Minibinder design against an RsbRD N-terminal domain protein

The target, RsbT co-antagonist protein RsbRD N-terminal domain-containing protein from Chlorobium: MKSNWQQILGERKSAILEQWLQSALALFPEKMASGTPTGEALLEGMSMVLDNFDGNGESCGEGINSIARIFAVQPLRPSVALSLFPLLGELIMEKAPASADTRALKARIDAITFEAFDRFLENREKIYQLKVEETRSQLHMLLRSTVS

The 94-residue starting binder: SEEELKEALQDLRTLFYLFLLEGNKSKKQKKDLYIVTELIAKFLKNGIGDEEEKKYFIKMVRKFLRKVSKKFANQLKKLVKLYLGIDVSDDDDN

Backbone model:
């Protein structure tokens, strides 16, 4: 039997998506409205995750990466950024019927969270490598200017 | 307003980093993009810098308008106009 979480999300997607998006926007250091290019990129990634929730296909992974990449570039602790995915689980649970398979939901949220961690780390590492390279370049220039 | 300017700068910083992370960038492009994002971070913290920093920022935006997707270029133009009140073009009269 196909998981009913995709059906539940299909029926309640708009409400869950709005709550999830607002929670994500609230994490930014400065105010960030949903209508900004960044806010629209978040919405797009979140919609992909919800539309492909039960699948491990390329589309869900693209959604996860889009969200993770946006937060990997923010000056945020990883735990703060990644908390968005357990939060999604809570938002879905709030809309679920009493008979829903909560164990399947938790397992799926855990899998999404672990994938988000991998994408977040990959993107954060790219940013840190740029900082290391720029610092080394500045030190190299400084050392040449003092050789005379 | 100051809130709108900070929102636009935060948004621009994010978009530049996302462009940087797309891949297919030369070493010089990566360095330039990183410097631009650090400059935006400085503007967020301390306000708009001196005229040399502002001119450098505008120069870098114009440079990257020619190298990004049409959608991203339109977003950059809108944000720079909102932030600085300046219309930038990827074709500044060759």
């Amino acid at each position: 039997m196909k998981s009913n979480w995709q059906q539940i999300l299909g029926e309640r997607k708009s409400a869950i998506l709005e709550q999830w998006l607002q929670s994500a926007l609230a994490l930014f250091p400065e105010k960030m409205a949903s209508g900004t290019p960044t806010g629209e990129a978040l919405l797009e990634g979140m919609s992909m995750v919800l539309d492909n929730f039960d699948g491990n296909g390329e589309s869900c992974g693209e959604g996860i990466n889009s969200i993770a990449r946006i937060f990997a570039v923010q000056p945020l602790r990883p735990s703060v950024a990644l908390s968005l995915f357990p939060l999604l689980g809570e938002l879905i649970m709030e809309k679920a019927p009493a008979s829903a398979d909560t164990r399947a939901l938790k397992a799926r949220i855990d899998a999404i969270t672990f994938e988000a961690f991998d994408r977040f780390l990959e993107n954060r590492e790219k940013i840190y490598q740029l900082k290391v390279e720029e610092t080394r370049s500045q030190l190299h220039m400084l050392l040449r200017s003092t050789v005379s | 307003s100051e809130e709108e300017l900070k929102e636009a700068l935060q948004d621009l910083r994010t978009l530049f980093y996302l462009f940087l992370l797309e891949g297919n960038k030369s070493k010089k492009q990566k360095k330039d993009l990183y410097i631009v994002t650090e400059l935006i971070a400085k503007f967020l913290k301390n306000g708009i810098g001196d005229e040399e920093e502002k001119k450098y920022f505008i120069k870098m935006v114009r440079k990257f308008l020619r190298k990004v997707s049409k959608k991203f270029a339109n977003q950059l133009k809108k944000l720079v106009k909102l932030y600085l009140g300046i219309d930038v073009s990827d074709d500044d009269d060759n």

The site comprises the target's Phe28–Thr36 loop, the helix beginning at Pro37, a patch around Arg69, Ile70, Val73 and Gln74, and a helical face from Asn123 to Glu134. Binder helix 1 lies across it, flanked by helices 2 and 4. All structures and binding effects here are computed predictions, not experimental findings.

Each variant is made from, and compared with, the working design, the best so far. Changed residues are the binder's, and the partners they touch are the target's.

1. E7Y/T14L/L18V/K31R. In helix 1, Glu7 touches Met32 and Thr36 and hydrogen-bonds to the Ala33 backbone, Thr14 hydrogen-bonds to Gln74, and Leu18 rests on Arg69 and Ile70. Lys31, in helix 2, grazes Glu134. These changes are predicted to leave a much poorer binder, with no reliable placement on the target. Leucine cannot make threonine's hydrogen bond and valine has less reach than leucine, so several losses may add up.

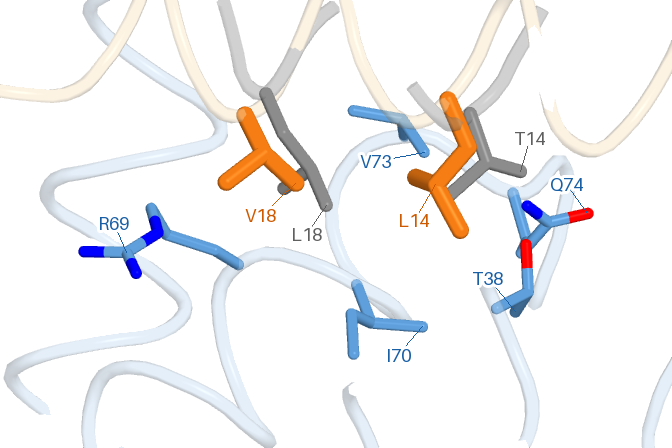
T14L and L18V near target Thr38, Arg69, Ile70 and Gln74, with old side chains gray, new ones orange and target residues blue. Here and below, any dashes link polar atoms that lie close in one sampled model; the discussion ignores those that don't recur across predictions.

2. T14I/L20F/Y34K/L44F. Thr14 sits between Thr38 and Gln74, Leu20 and helix 2's Tyr34 share Leu130, and Leu44 brushes Glu30. The predicted effect on binding is a large reduction, and the binding mode becomes uncertain. Isoleucine keeps threonine's branching but lacks its hydroxyl, which may matter, as may losing the ring at 34.

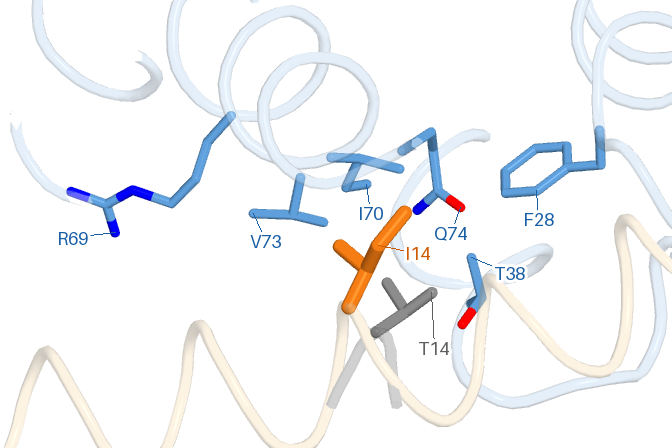
T14I, overlaid on the earlier pose, near target Thr38, Val73 and Gln74.

3. D11W/R13L/L21W/Y34W. Asp11 hydrogen-bonds to Thr38 and its backbone, and Arg13 to the Val73 backbone. Leu21 lies against Arg69, Asn123 and Lys126, and Tyr34 against Leu130, Lys131 and Glu134. Computed for this variant: far weaker binding, without a dependable pose. The tryptophans may crowd the interface, and the one at 11 cannot accept hydrogen bonds as aspartate does.

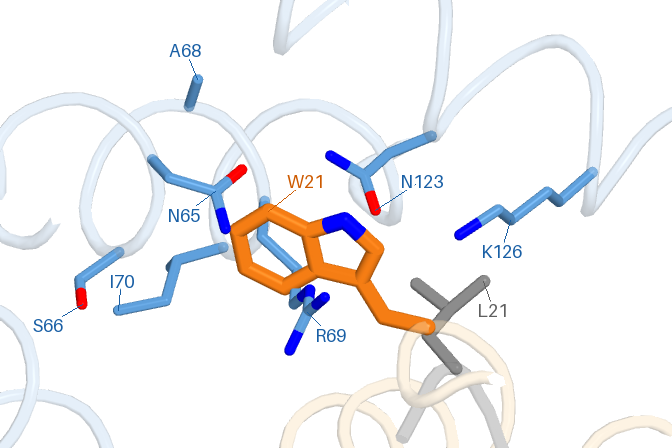
L21W, overlaid on the earlier pose, near target Arg69, Asn123 and Lys126.

4. L15I/L82Y. Leu15 rests on Pro37, while Leu82, in helix 4, has no lasting partner. The variant wins on predicted affinity and becomes the working design. The pose shifts: Tyr82 lies over Gly35, Thr36 and Pro37, and Ile15 only grazes Thr38. Binder Lys78 gains a salt bridge to target Glu40, while helix 2 leaves Leu130 and Lys131. A ring covering the exposed loop could help, but the two changes are not separated.

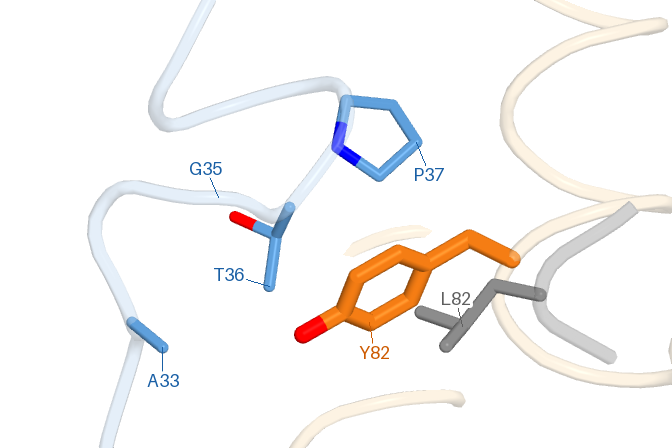
L82Y beside target Gly35, Thr36 and Pro37, with the old binder overlaid on the new pose.

5. I15V/Y17I/L18D/L20N. Ile15 skims Thr38, Tyr17 covers Val73 and Ile127, Leu18 meets Arg69 and Ile70, and Leu20 meets Leu130. The predicted affinity trails the working design's by a wide margin. Val15 loses touch, while Ile17 and Asn20 keep the old partners. Asp18 forms a salt bridge with Arg69 but leaves Ile70. The charge pair probably cannot repay putting polar groups on a largely nonpolar patch.

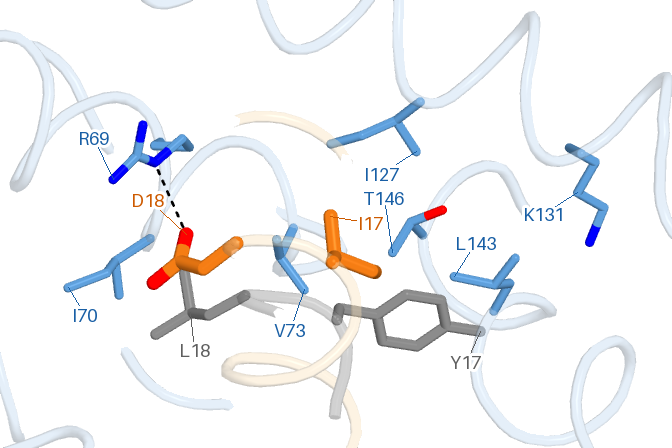
Y17I and L18D near target Arg69, Ile70, Val73 and Ile127.

6. K6H/D11Y/L21H/Y83L. Lys6 leans on Glu30, Asp11 bonds to Thr38, Leu21 touches Arg69, Lys126 and Ile127, and Tyr83 grazes Thr36 and Pro37. The modelled affinity comes out far behind, and no convincing pose emerges. Losing the carboxylate at 11 and making 21 more polar are both plausible causes.

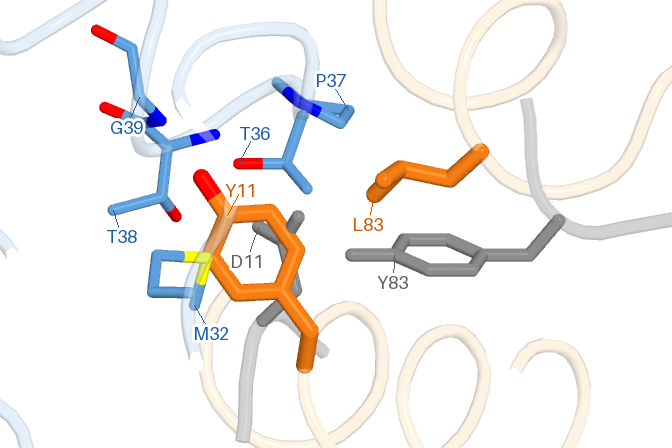
D11Y and Y83L, overlaid on the earlier pose, near target Met32, Thr36, Pro37 and Thr38.

7. E3W/Y17I/L20M/L79Y. Glu3 touches Lys31, Tyr17 covers Val73 and Ile127, Leu20 meets Leu130, and Leu79 rests on Pro37. The changes are predicted to make a much poorer binder. Trp3 finds no stable partner, and the other new residues keep the old ones. Elsewhere, contacts with target Arg69, Glu40 and Thr36 are traded for others, which hardly explains so large a drop. Y17I recurs from variant 5, hinting that the ring's breadth matters.

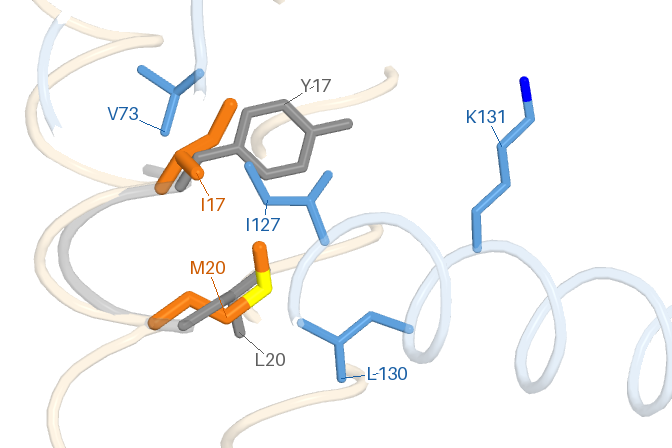
Y17I and L20M near target Val73, Ile127, Leu130 and Lys131.

8. E7T/L21I/K78A/Y83R. Glu7 bonds to the Ala33 backbone, Leu21 touches Arg69, Lys126 and Ile127, Lys78 pairs with Glu40, and Tyr83 skims Thr36 and Pro37. The computed effect on binding is a steep reduction. Thr7 only brushes the loop, and binder Gln10 loses its bond to the target's Lys31 backbone. Ile21 trades Ile127 for Asn123, Ala78 meets Pro37, and Arg83 makes glancing contact. Threonine may be too short to hold the loop.

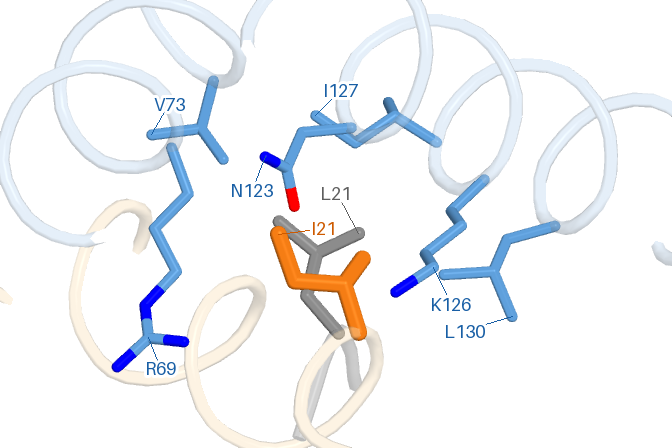
L21I near target Arg69, Asn123, Lys126 and Ile127.

9. Q10E/D11A/L21I/L79F. Gln10 lies against Phe28 and Met32 and bonds to the backbone of Glu30 and Lys31. Asp11 holds Thr38, Leu21 reaches Arg69, Lys126 and Ile127, and Leu79 rests on Pro37. Computed here: much weaker binding. Glu10 keeps only its contact with Glu30, while Ala11 and Phe79 scarcely reach the target. Ile21 leaves Arg69 but bonds to Lys126 through its backbone. The hydrogen bonds lost at 10 and 11 are the likeliest cost, as glutamate lacks glutamine's donor group and alanine has no polar side chain.

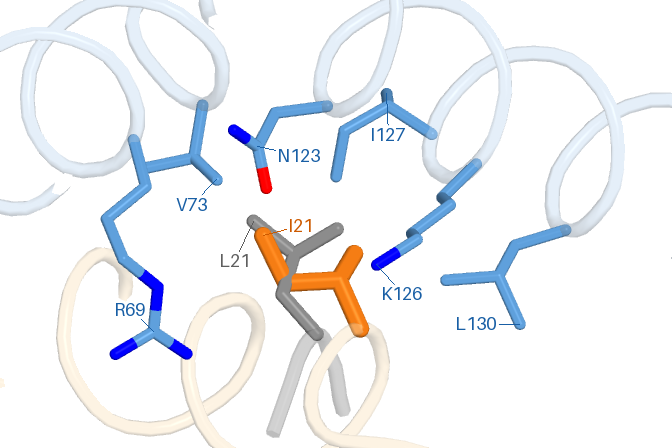
L21I among target Arg69, Asn123, Lys126 and Ile127.

10. F16K/K45L/K78S/Y83H. Phe16 and Lys45 have no regular partners, Lys78 pairs with Glu40, and Tyr83 grazes Thr36 and Pro37. The variant wins on predicted affinity, and all four changes enter the working design. Lys16, Ser78 and His83 lightly touch Glu134, Pro37 and Thr36, respectively, and Leu45 stays clear. Binder Lys71 now pairs with target Glu44, Tyr34 meets Glu134, and Ile15 reaches Pro37 as Asp11 and Tyr82 leave it. The gain may be indirect, and the Glu40 salt bridge appears dispensable.

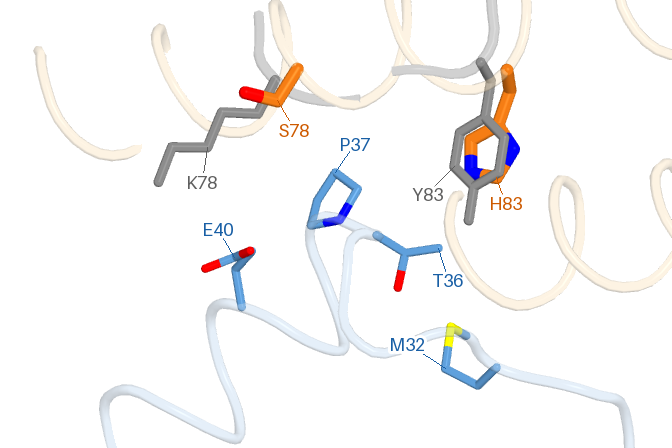
K78S and Y83H near target Thr36, Pro37 and Glu40.

11. D11L/T14Y/I15Q/L18D. Asp11 and Thr14 bond to Thr38 and Gln74, Ile15 rests on Pro37, and Leu18 on Arg69 and Ile70. The expected affinity falls far short of the working design's, with no well-defined pose. Greasy or bulky groups replace small polar ones, and polar groups replace greasy ones, probably mismatching this whole stretch.

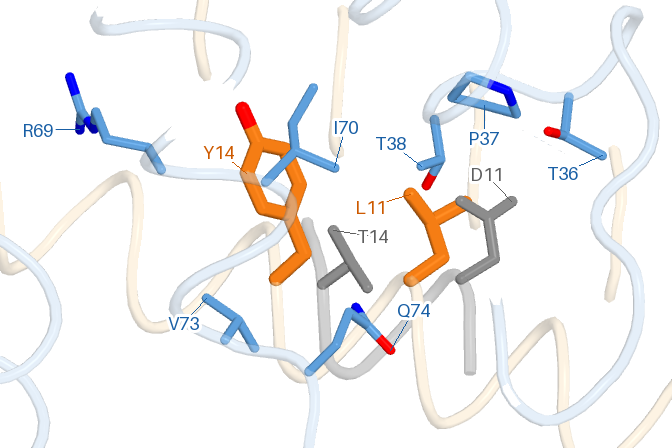
T14Y and D11L near target Pro37, Thr38, Val73 and Gln74.

12. D11Y/L21Y. Asp11 touches Met32 and bonds to Thr38, and Leu21 lies among Arg69, Lys126 and Ile127. The predicted affinity comes out far behind, and the binder cannot be placed reliably. Either ring may be too large for its site, and tyrosine is a poor stand-in for a carboxylate.

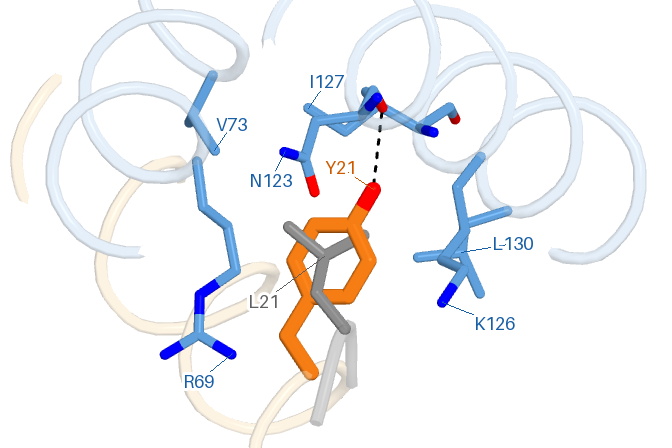
L21Y near target Arg69, Lys126 and Ile127.

13. D11Y/Y82N. Asp11 bonds to Thr38, and Tyr82 covers Gly35 and Thr36. The pair is predicted to leave a far poorer binder. Tyr11 rests on Pro37 without bonding to Thr38, and Asn82 loses contact. Binder Glu7 and Gln10 lose bonds to the Ala33 and Lys31 backbones, and binder Glu38 nears the like-charged target Glu134. Disruption spreading from position 11 would fit the other variants there, though Y82N may contribute.

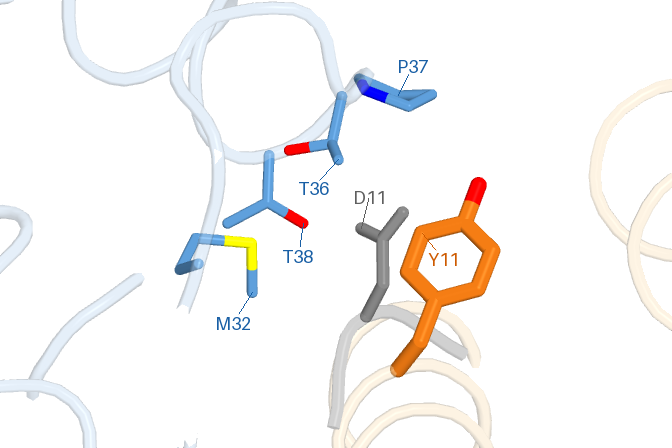
D11Y near target Met32, Thr36, Pro37 and Thr38.

14. K30A/Y82L. Lys30, in helix 2, now forms a salt bridge with Glu133, and Tyr82 covers Gly35 and Thr36. The predicted effect on binding is about neutral, so the working design stands. Ala30 makes no lasting contact, and Leu82 keeps Thr36. Unless the changes offset each other, neither the bridge nor the ring is essential here, which cautions against crediting Tyr82 alone for variant 4.

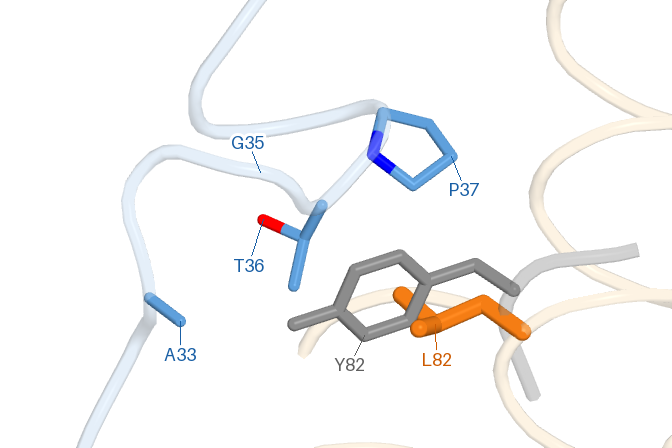
Y82L beside target Gly35, Thr36 and Pro37.

15. R13E/K30E. Arg13 bonds to the Val73 backbone, and Lys30 pairs with Glu133. Computed for these charge reversals: essentially unaltered binding, and the working design is kept. Glu13 only brushes Val73 and Lys131, and Glu30 is out of contact. Both original interactions may be exposed enough to water to add little.

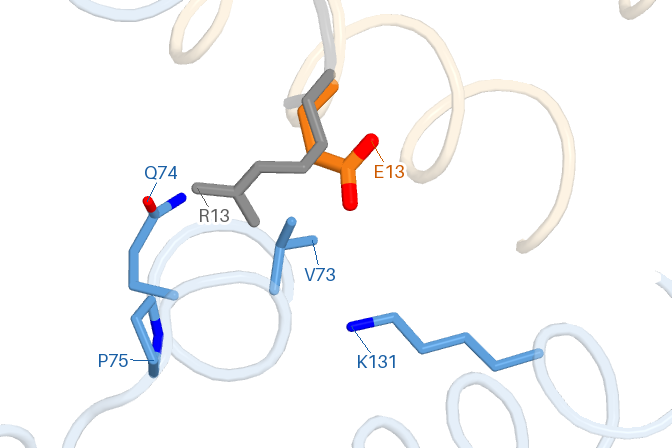
R13E near target Val73, Gln74 and Lys131.

The best design overall is variant 10, carrying L15I/F16K/K45L/K78S/L82Y/Y83H. It has a confidently modelled interface and is predicted to bind far better than the starting binder.

Its sequence: SEEELKEALQDLRTIKYLFLLEGNKSKKQKKDLYIVTELIAKFLLNGIGDEEEKKYFIKMVRKFLRKVSKKFANQLKSLVKYHLGIDVSDDDDN

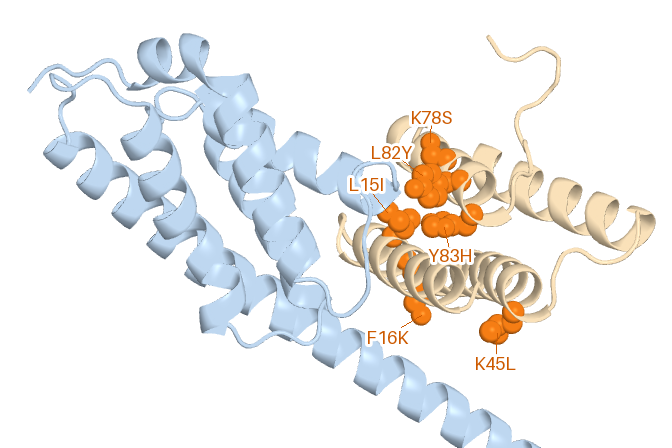
The final complex, with the target pale blue, the binder pale orange and side chains that differ from the start as orange spheres.

The predictions favor a helix 1 that is polar toward the target's loop and nonpolar farther along, although changes are always tested in groups, so individual roles are inferred. Binder Glu7 and Gln10 supply long side chains that hydrogen-bond to the loop backbone, Asp11 a short carboxylate for Thr38, and Thr14 a small hydroxyl-bearing group for Gln74. Binder Tyr17 spreads a ring over target Val73 and Ile127, while leucines at 18, 20 and 21 cover Ile70, Leu130 and the aliphatic stems of Arg69 and Lys126.

The predicted gains come with changes around this core, leaving nonpolar binder residues at 15 and 79 on target Pro37, and tyrosine at 82 on Thr36, where leucine also seems adequate. Positive charge at binder positions 13, 30 and 78 appears optional. The predictions favor avoiding replacement of Asp11 or Thr14, rings at 21, and trading the nonpolar contact at 18 for a salt bridge.